# Side-chain replacements in a nanobody against a bacterial activator domain

The surface covered by the binder was a patch of helices and connecting loops, where charged side chains lay beside exposed hydrophobic ones. It belonged to a bacterial transcriptional activator domain-containing protein from Anaerolineae, and the binder was a nanobody of 116 residues. All structures and effects described here came from computation, and none was measured.

Target sequence: MAEDRYTDWVIEMRREIASDFCDLLTLLADVYAALGQYPQAIDAGETALRKDPLLESVYRRLMRYHYCQGEKGQALRVYRDCLKLFEELFGESPTLATRELHQAIAGDQPVDCLAKE

Starting nanobody: QVQLVESGGGLVQPRGSLRLSCAASGFTLDSYLMSWYRQAPGKEREMVSTILWSLGITNYSDSVKGRFTISRDNAKNTVYLHMNSLKPEDTAVYYCNAFWLGLDPWGQGTQVTVSS

The predicted pose of the binder on its target:
């Protein structure tokens, strides 16, 4: 095949350019969460997703932040957003890590609010 | 308030072309998953095409791949569906949808009729 692996490397280059900005926002979100400032952590994570909506580890962070501040419904909504995006664009499910976090939240199980993603 | 307004539908002959427009108002699009769906009489609504606004990544249903193209115009806050090589089975009401972080607005739809 002329374009082996079905990779669009132009799209990957765009993701790389945005990656440094999203890395900084993700670090900021981690810092806010460590300080117990979940609304600010959520804002940083959502800002990262505005630049790159495919950052699955940020969806997992947002799921944790909402759940750990007592907003289970919002945590489940974040998962549903991730699921819809990946299914509609690629026909794919979220990764096992994301699905396991969803199952834990849906089943009212405790989660590590400061887990590294 | 988020609003989506479709336009550009109409009656067209087979193998003809149409361009549908979906103009968004009441918000700044920078992260939305923008989609076209269609629903023929007596059938389930189906996805036709989608574009991830910020990255420009697109997807198409198998039934329209190679004939339809989705595109965006950031300055006009508008998504287009360019439909070529139209067939009678493309006859449907076409709906625009925007999705991001729990927001899921839909337009009212625009009728496309491909005569036989």

Residues are numbered sequentially along each chain, without an antibody numbering scheme. Each candidate was made from the best design so far and compared with it.

## 1. L52→F and F99→Y

The binder's L52, in CDR2, rested against target P53, L54 and L89, while F99, in CDR3, lay against target D81 and K84. The model suggested that L52→F with F99→Y left affinity far lower. No reliable pose emerged. The larger ring at 52 may have crowded its hydrophobic site, but the two effects could not be separated.

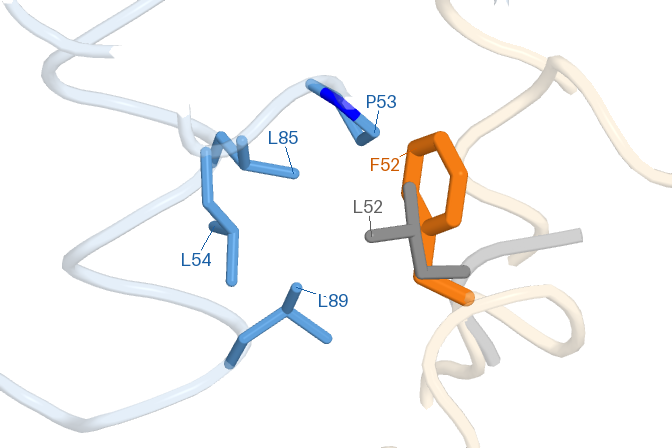
L52→F beside target P53, L54, L85 and L89, with the old side chain gray, the new one orange and target residues blue. These views use one predicted model apiece and draw its polar contacts as dashes; the text follows the consensus of the predictions, so the two can differ.

## 2. L101→R

L101, in the binder's CDR3, touched target E46. In this model, L101→R appeared to leave binding about the same. Arginine formed a salt bridge with E46 but also approached target R50 and R77, so repulsion may have cancelled the attraction.

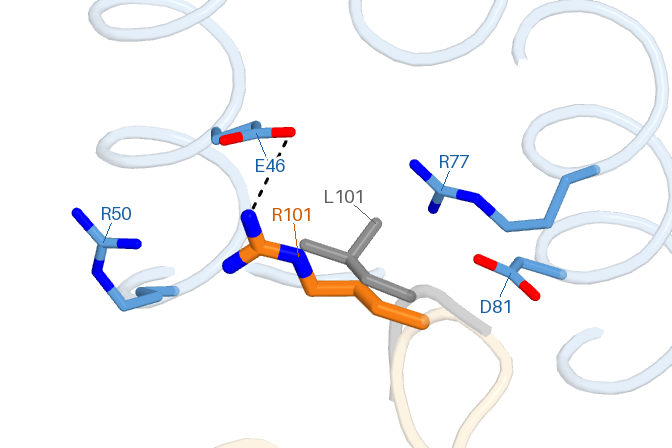
L101→R among target E46, R50, R77 and D81.

## 3. L52→Y

The binder's L52, which met target P53, L54 and L89, was next replaced alone. Modelled with the target, the L52→Y variant seemed a much weaker binder and had no dependable placement. A rigid ring with a polar tip probably fitted this nonpolar site poorly.

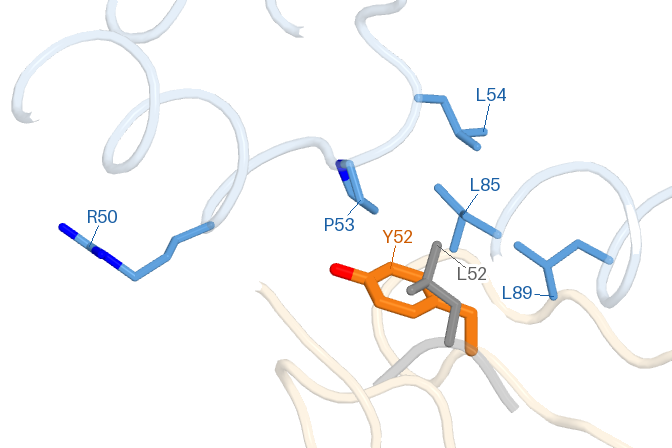
L52→Y with target P53, L54, L85 and L89.

## 4. L33→Y and L101→I

The binder's L33, in CDR1, sat against target L85, E88 and L89, and L101 against target E46. Together, L33→Y and L101→I sharply decreased predicted affinity, and the complex became uncertain. Added bulk at 33 or branching near the backbone at 101 could have been responsible.

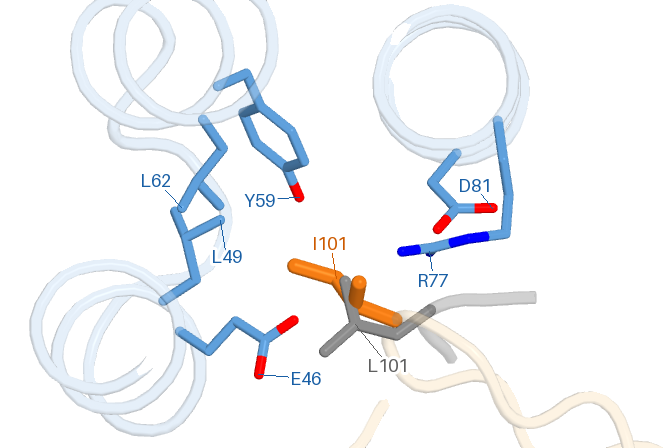
L101→I near target E46, L49, R77 and D81.

## 5. L101→Y

The model suggested that exchanging the binder's L101, the neighbour of target E46, for tyrosine left affinity roughly where it was. The new residue hydrogen-bonded to E46 and lay against it and target R77 and V78. There was apparently room for a ring, although the extra contacts brought no clear benefit.

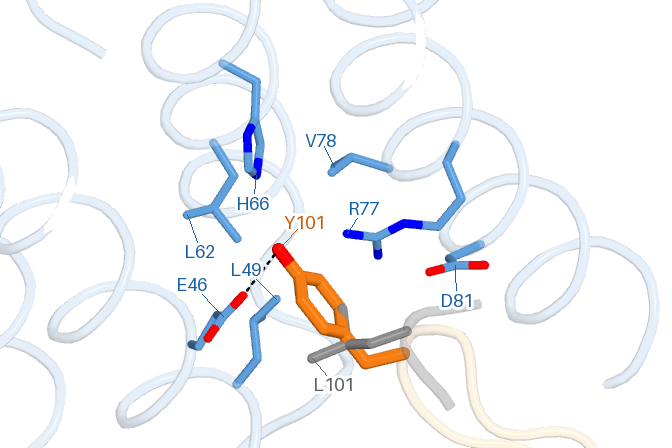
L101→Y alongside target E46, R77 and V78.

## 6. L55→Y and F99→W

The binder's L55, in CDR2, covered target P53 and L54, and F99 met target D81 and K84. In this model, L55→Y with F99→W appeared to worsen binding. Y55 hydrogen-bonded to target D52 and touched L54, while W99 additionally reached target L85. However, the salt bridge from binder D104 to target K84 disappeared, a loss that may have outweighed these gains.

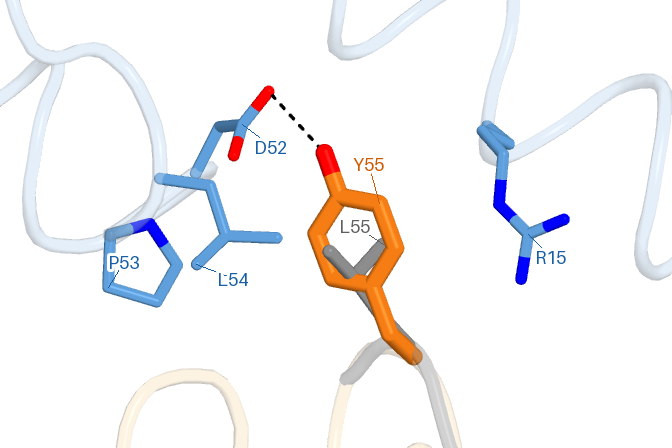
L55→Y near target D52, P53 and L54, with the old binder superimposed on the new pose.

## 7. L52→A and F99→E

This candidate shortened the binder's L52, next to target P53, L54 and L89, and put a charge in place of F99, next to target D81 and K84. The modelled variant seemed a far weaker binder, without a credible pose. Alanine could have left a cavity, and glutamate could have been repelled by D81; neither was tested alone.

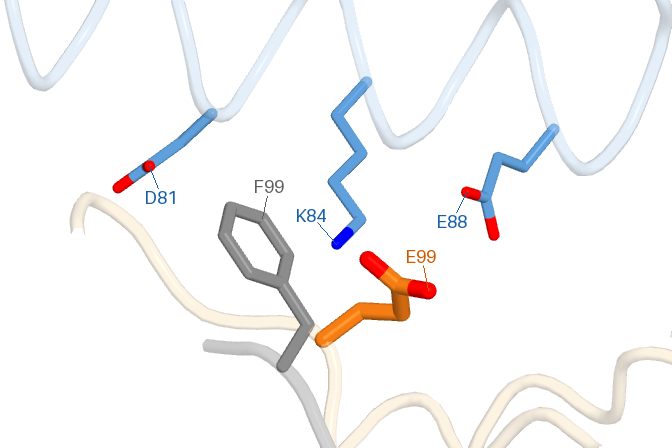
F99→E near target D81, K84 and E88, with the variant superimposed on the earlier pose.

## 8. D104→G

D104, in the binder's CDR3, formed a salt bridge with target K84. D104→G greatly decreased predicted affinity and left the binder's position unresolved. Glycine removed the charge and could also have loosened the loop, so the aspartate probably served as an anchor.

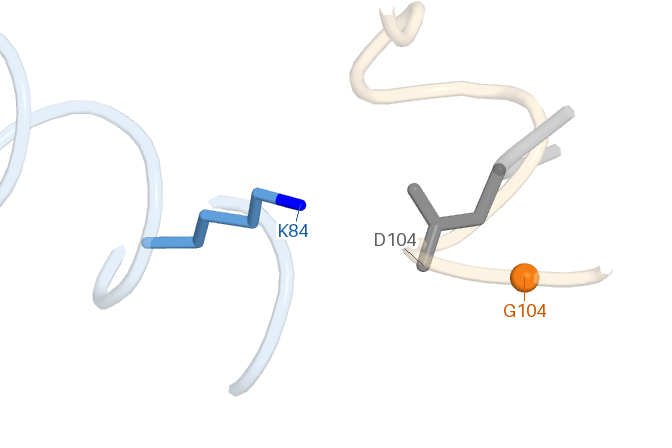
D104→G opposite target K84, with the variant superimposed on the earlier pose.

## 9. D30→Q

The binder's D30, in CDR1, only grazed target R50. The model suggested that D30→Q left affinity essentially unchanged. Glutamine made no lasting contact with the target, consistent with a peripheral position whose charge contributed little.

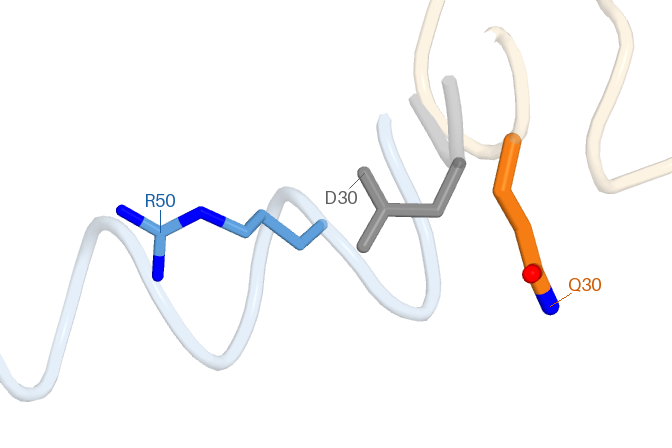
D30→Q near target R50.

## 10. S35→Y

S35, in the binder's CDR1, hydrogen-bonded to target E88. In this model, S35→Y appeared to make binding much worse, and no trustworthy arrangement was found. Tyrosine also has a hydroxyl, but probably held it too far out for a space suited to serine.

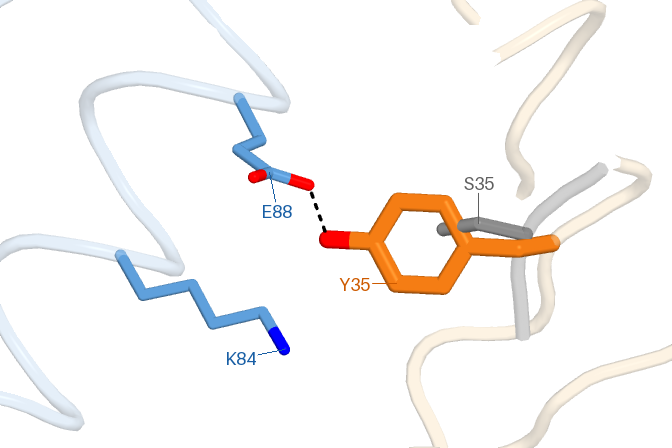
S35→Y beside target K84 and E88.

## 11. L52→I

Here the binder's L52, against target P53, L54 and L89, gave way to its isomer. The modelled L52→I variant seemed a far weaker binder. Isoleucine kept those contacts, although binder I57 lost touch with target F90. Branching nearer the backbone may have shifted CDR2, but the contacts only partly explained so large an effect.

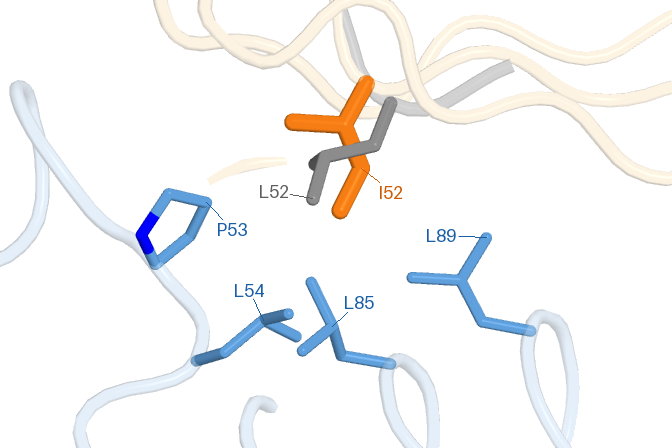
L52→I against target P53, L54, L85 and L89.

## 12. L55→S

The binder's L55 lay over target P53 and L54. L55→S increased predicted affinity, and this candidate became the best design so far. Serine made no persistent target contact, while binder T50 gained one with target L89. A smaller side chain may have let CDR2 settle more favorably, in keeping with the poorer result of the candidate carrying tyrosine here.

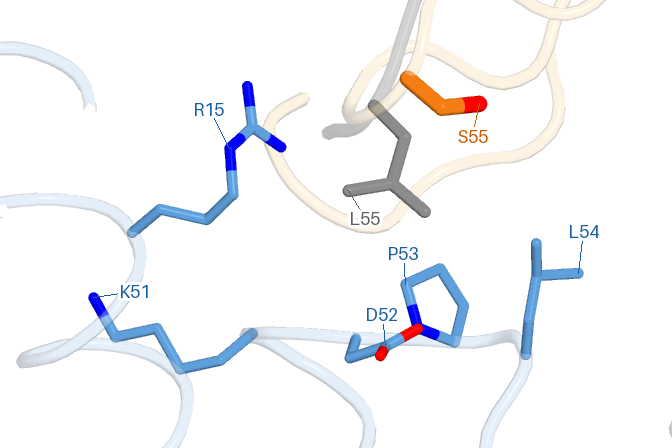
L55→S near target D52, P53 and L54.

## 13. L101→V

With S55 carried forward, the binder's L101, still against target E46, was shortened. The model suggested that L101→V left affinity lower. Valine only brushed target E46, R77 and D81. Binder W100 also lost contact with target L49, and G102 lost its backbone hydrogen bond to target D81. Since arginine and tyrosine had been tolerated, the position probably needed reach or an unbranched beta carbon.

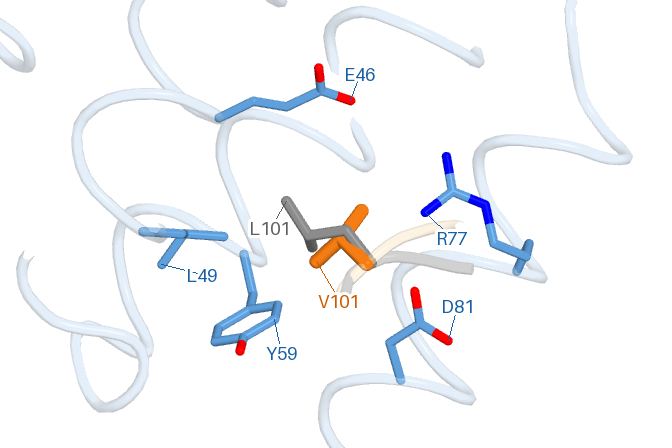
L101→V among target E46, L49, R77 and D81.

## 14. N59→Q and N97→Y

The binder's N59, in CDR2, hydrogen-bonded to the backbone of target E88 and touched L89, whereas N97, in CDR3, scarcely reached target K84. In this model, N59→Q with N97→Y appeared to weaken binding severely, leaving no convincing complex. The longer amide may have missed its backbone partner, or the ring may have crowded the interface.

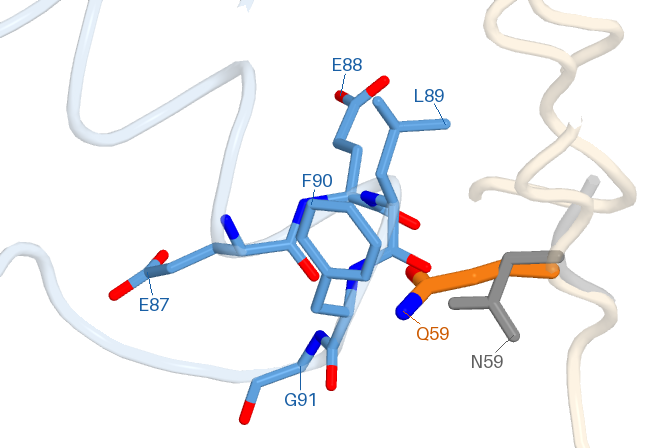
N59→Q near target E88, L89 and F90, with the variant superimposed on the earlier pose.

## 15. I57→S

I57, in the binder's CDR2, rested on target F90. The modelled I57→S variant seemed a much weaker binder and could not be placed with confidence. Unlike position 55, this site apparently needed a hydrophobic side chain, perhaps to cover the target's aromatic ring.

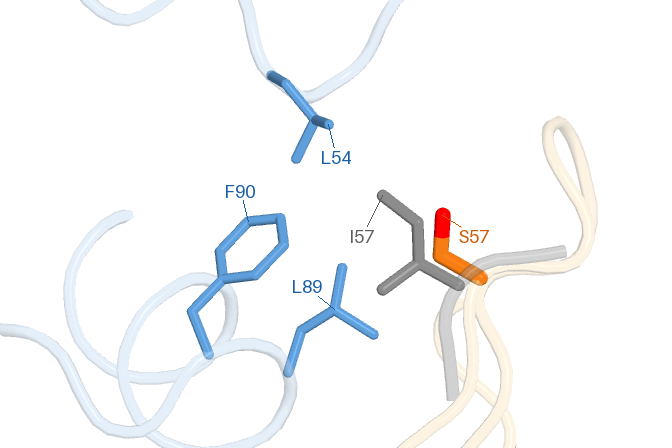
I57→S beside target L54, L89 and F90.

## 16. G102→A and D104→T

In the binder's CDR3, the backbone of G102 hydrogen-bonded to target D81, and D104 paired with target K84. G102→A with D104→T greatly decreased predicted affinity, and the pose was uncertain. As with glycine at 104, removing the charge could have sufficed, so the effect of alanine remained unknown.

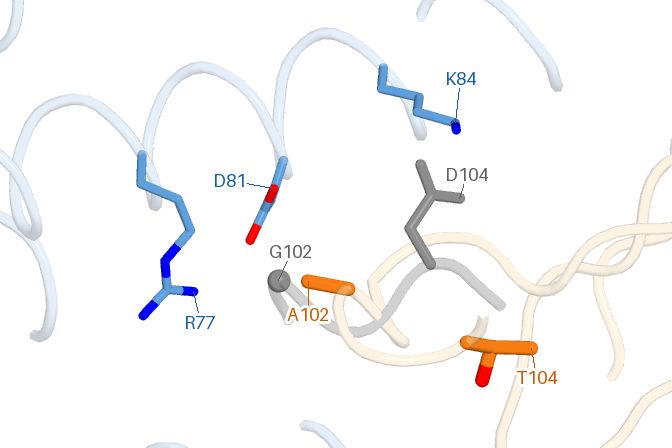
G102→A and D104→T near target R77, D81 and K84, with the variant superimposed on the earlier pose.

## 17. W100→F and G102→S

The binder's W100, in CDR3, lay against target L49, R50 and P53, while G102 bonded to target D81 through its backbone. The model suggested that W100→F with G102→S left affinity higher, and both were carried forward. F100 retained L49 and R50 but not P53, and binder T50 lost a contact with target E88. S102 kept the backbone bond, added a side-chain hydrogen bond to D81 and touched target R77. This may have secured the loop, although neither replacement could be credited alone.

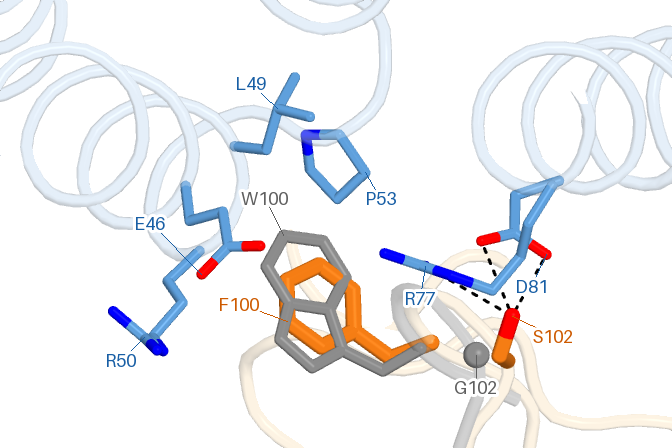
W100→F and G102→S with target L49, R50, P53, R77 and D81.

## 18. L52→K

The binder's L52, on target P53, L54 and L89, was exchanged for lysine. In this model, L52→K appeared to leave binding far worse, with no well-defined pose. Burying a charge among nonpolar residues was probably costly.

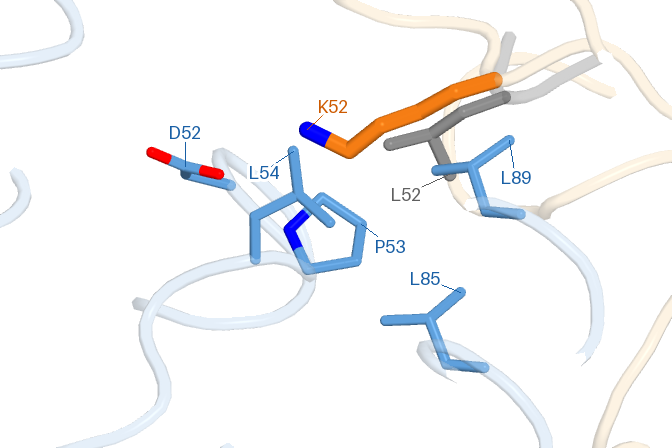
L52→K near target P53, L54 and L89, with the variant superimposed on the earlier pose.

## The best design and what the target favored

The best design overall was candidate 17, carrying L55→S, W100→F and G102→S. Its interface was modelled with confidence, and it was predicted to bind far better than the starting nanobody.

Final sequence: QVQLVESGGGLVQPRGSLRLSCAASGFTLDSYLMSWYRQAPGKEREMVSTILWSSGITNYSDSVKGRFTISRDNAKNTVYLHMNSLKPEDTAVYYCNAFFLSLDPWGQGTQVTVSS

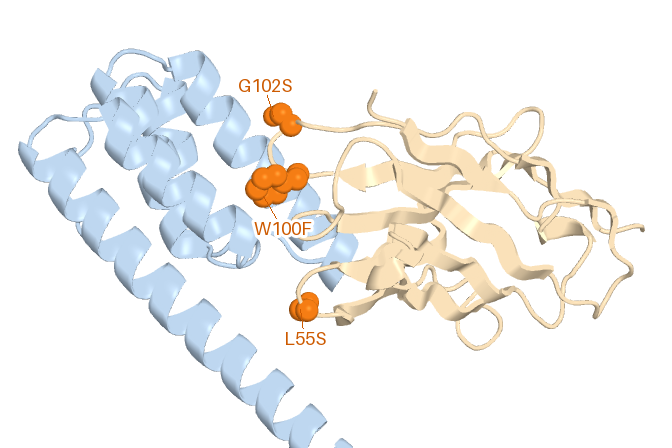
The final complex, with the target pale blue, the binder pale orange and side chains differing from the start as orange spheres.

The predictions favored closely fitted hydrophobic side chains over target P53, L54, L85, L89 and F90, supplied by binder L33, L52 and I57. Leucine at 52 was preferred to every alternative tried, even isoleucine, whereas neighbouring position 55 did better with a small serine.

The target's charged residues were met by polar partners. Binder S35 and framework Y37 hydrogen-bonded to target E88, binder N59 held that residue's backbone, binder S102 engaged target D81, and binder D104 paired with target K84. Binder S31 bonded to the backbone of target R50, and phenylalanines at 99 and 100 covered nearby surface, while position 101 accepted leucine, arginine or tyrosine. The predictions argued against aromatic bulk at binder positions 35 and 52, a charge at 52, serine at 57, valine at 101 and loss of the aspartate at 104.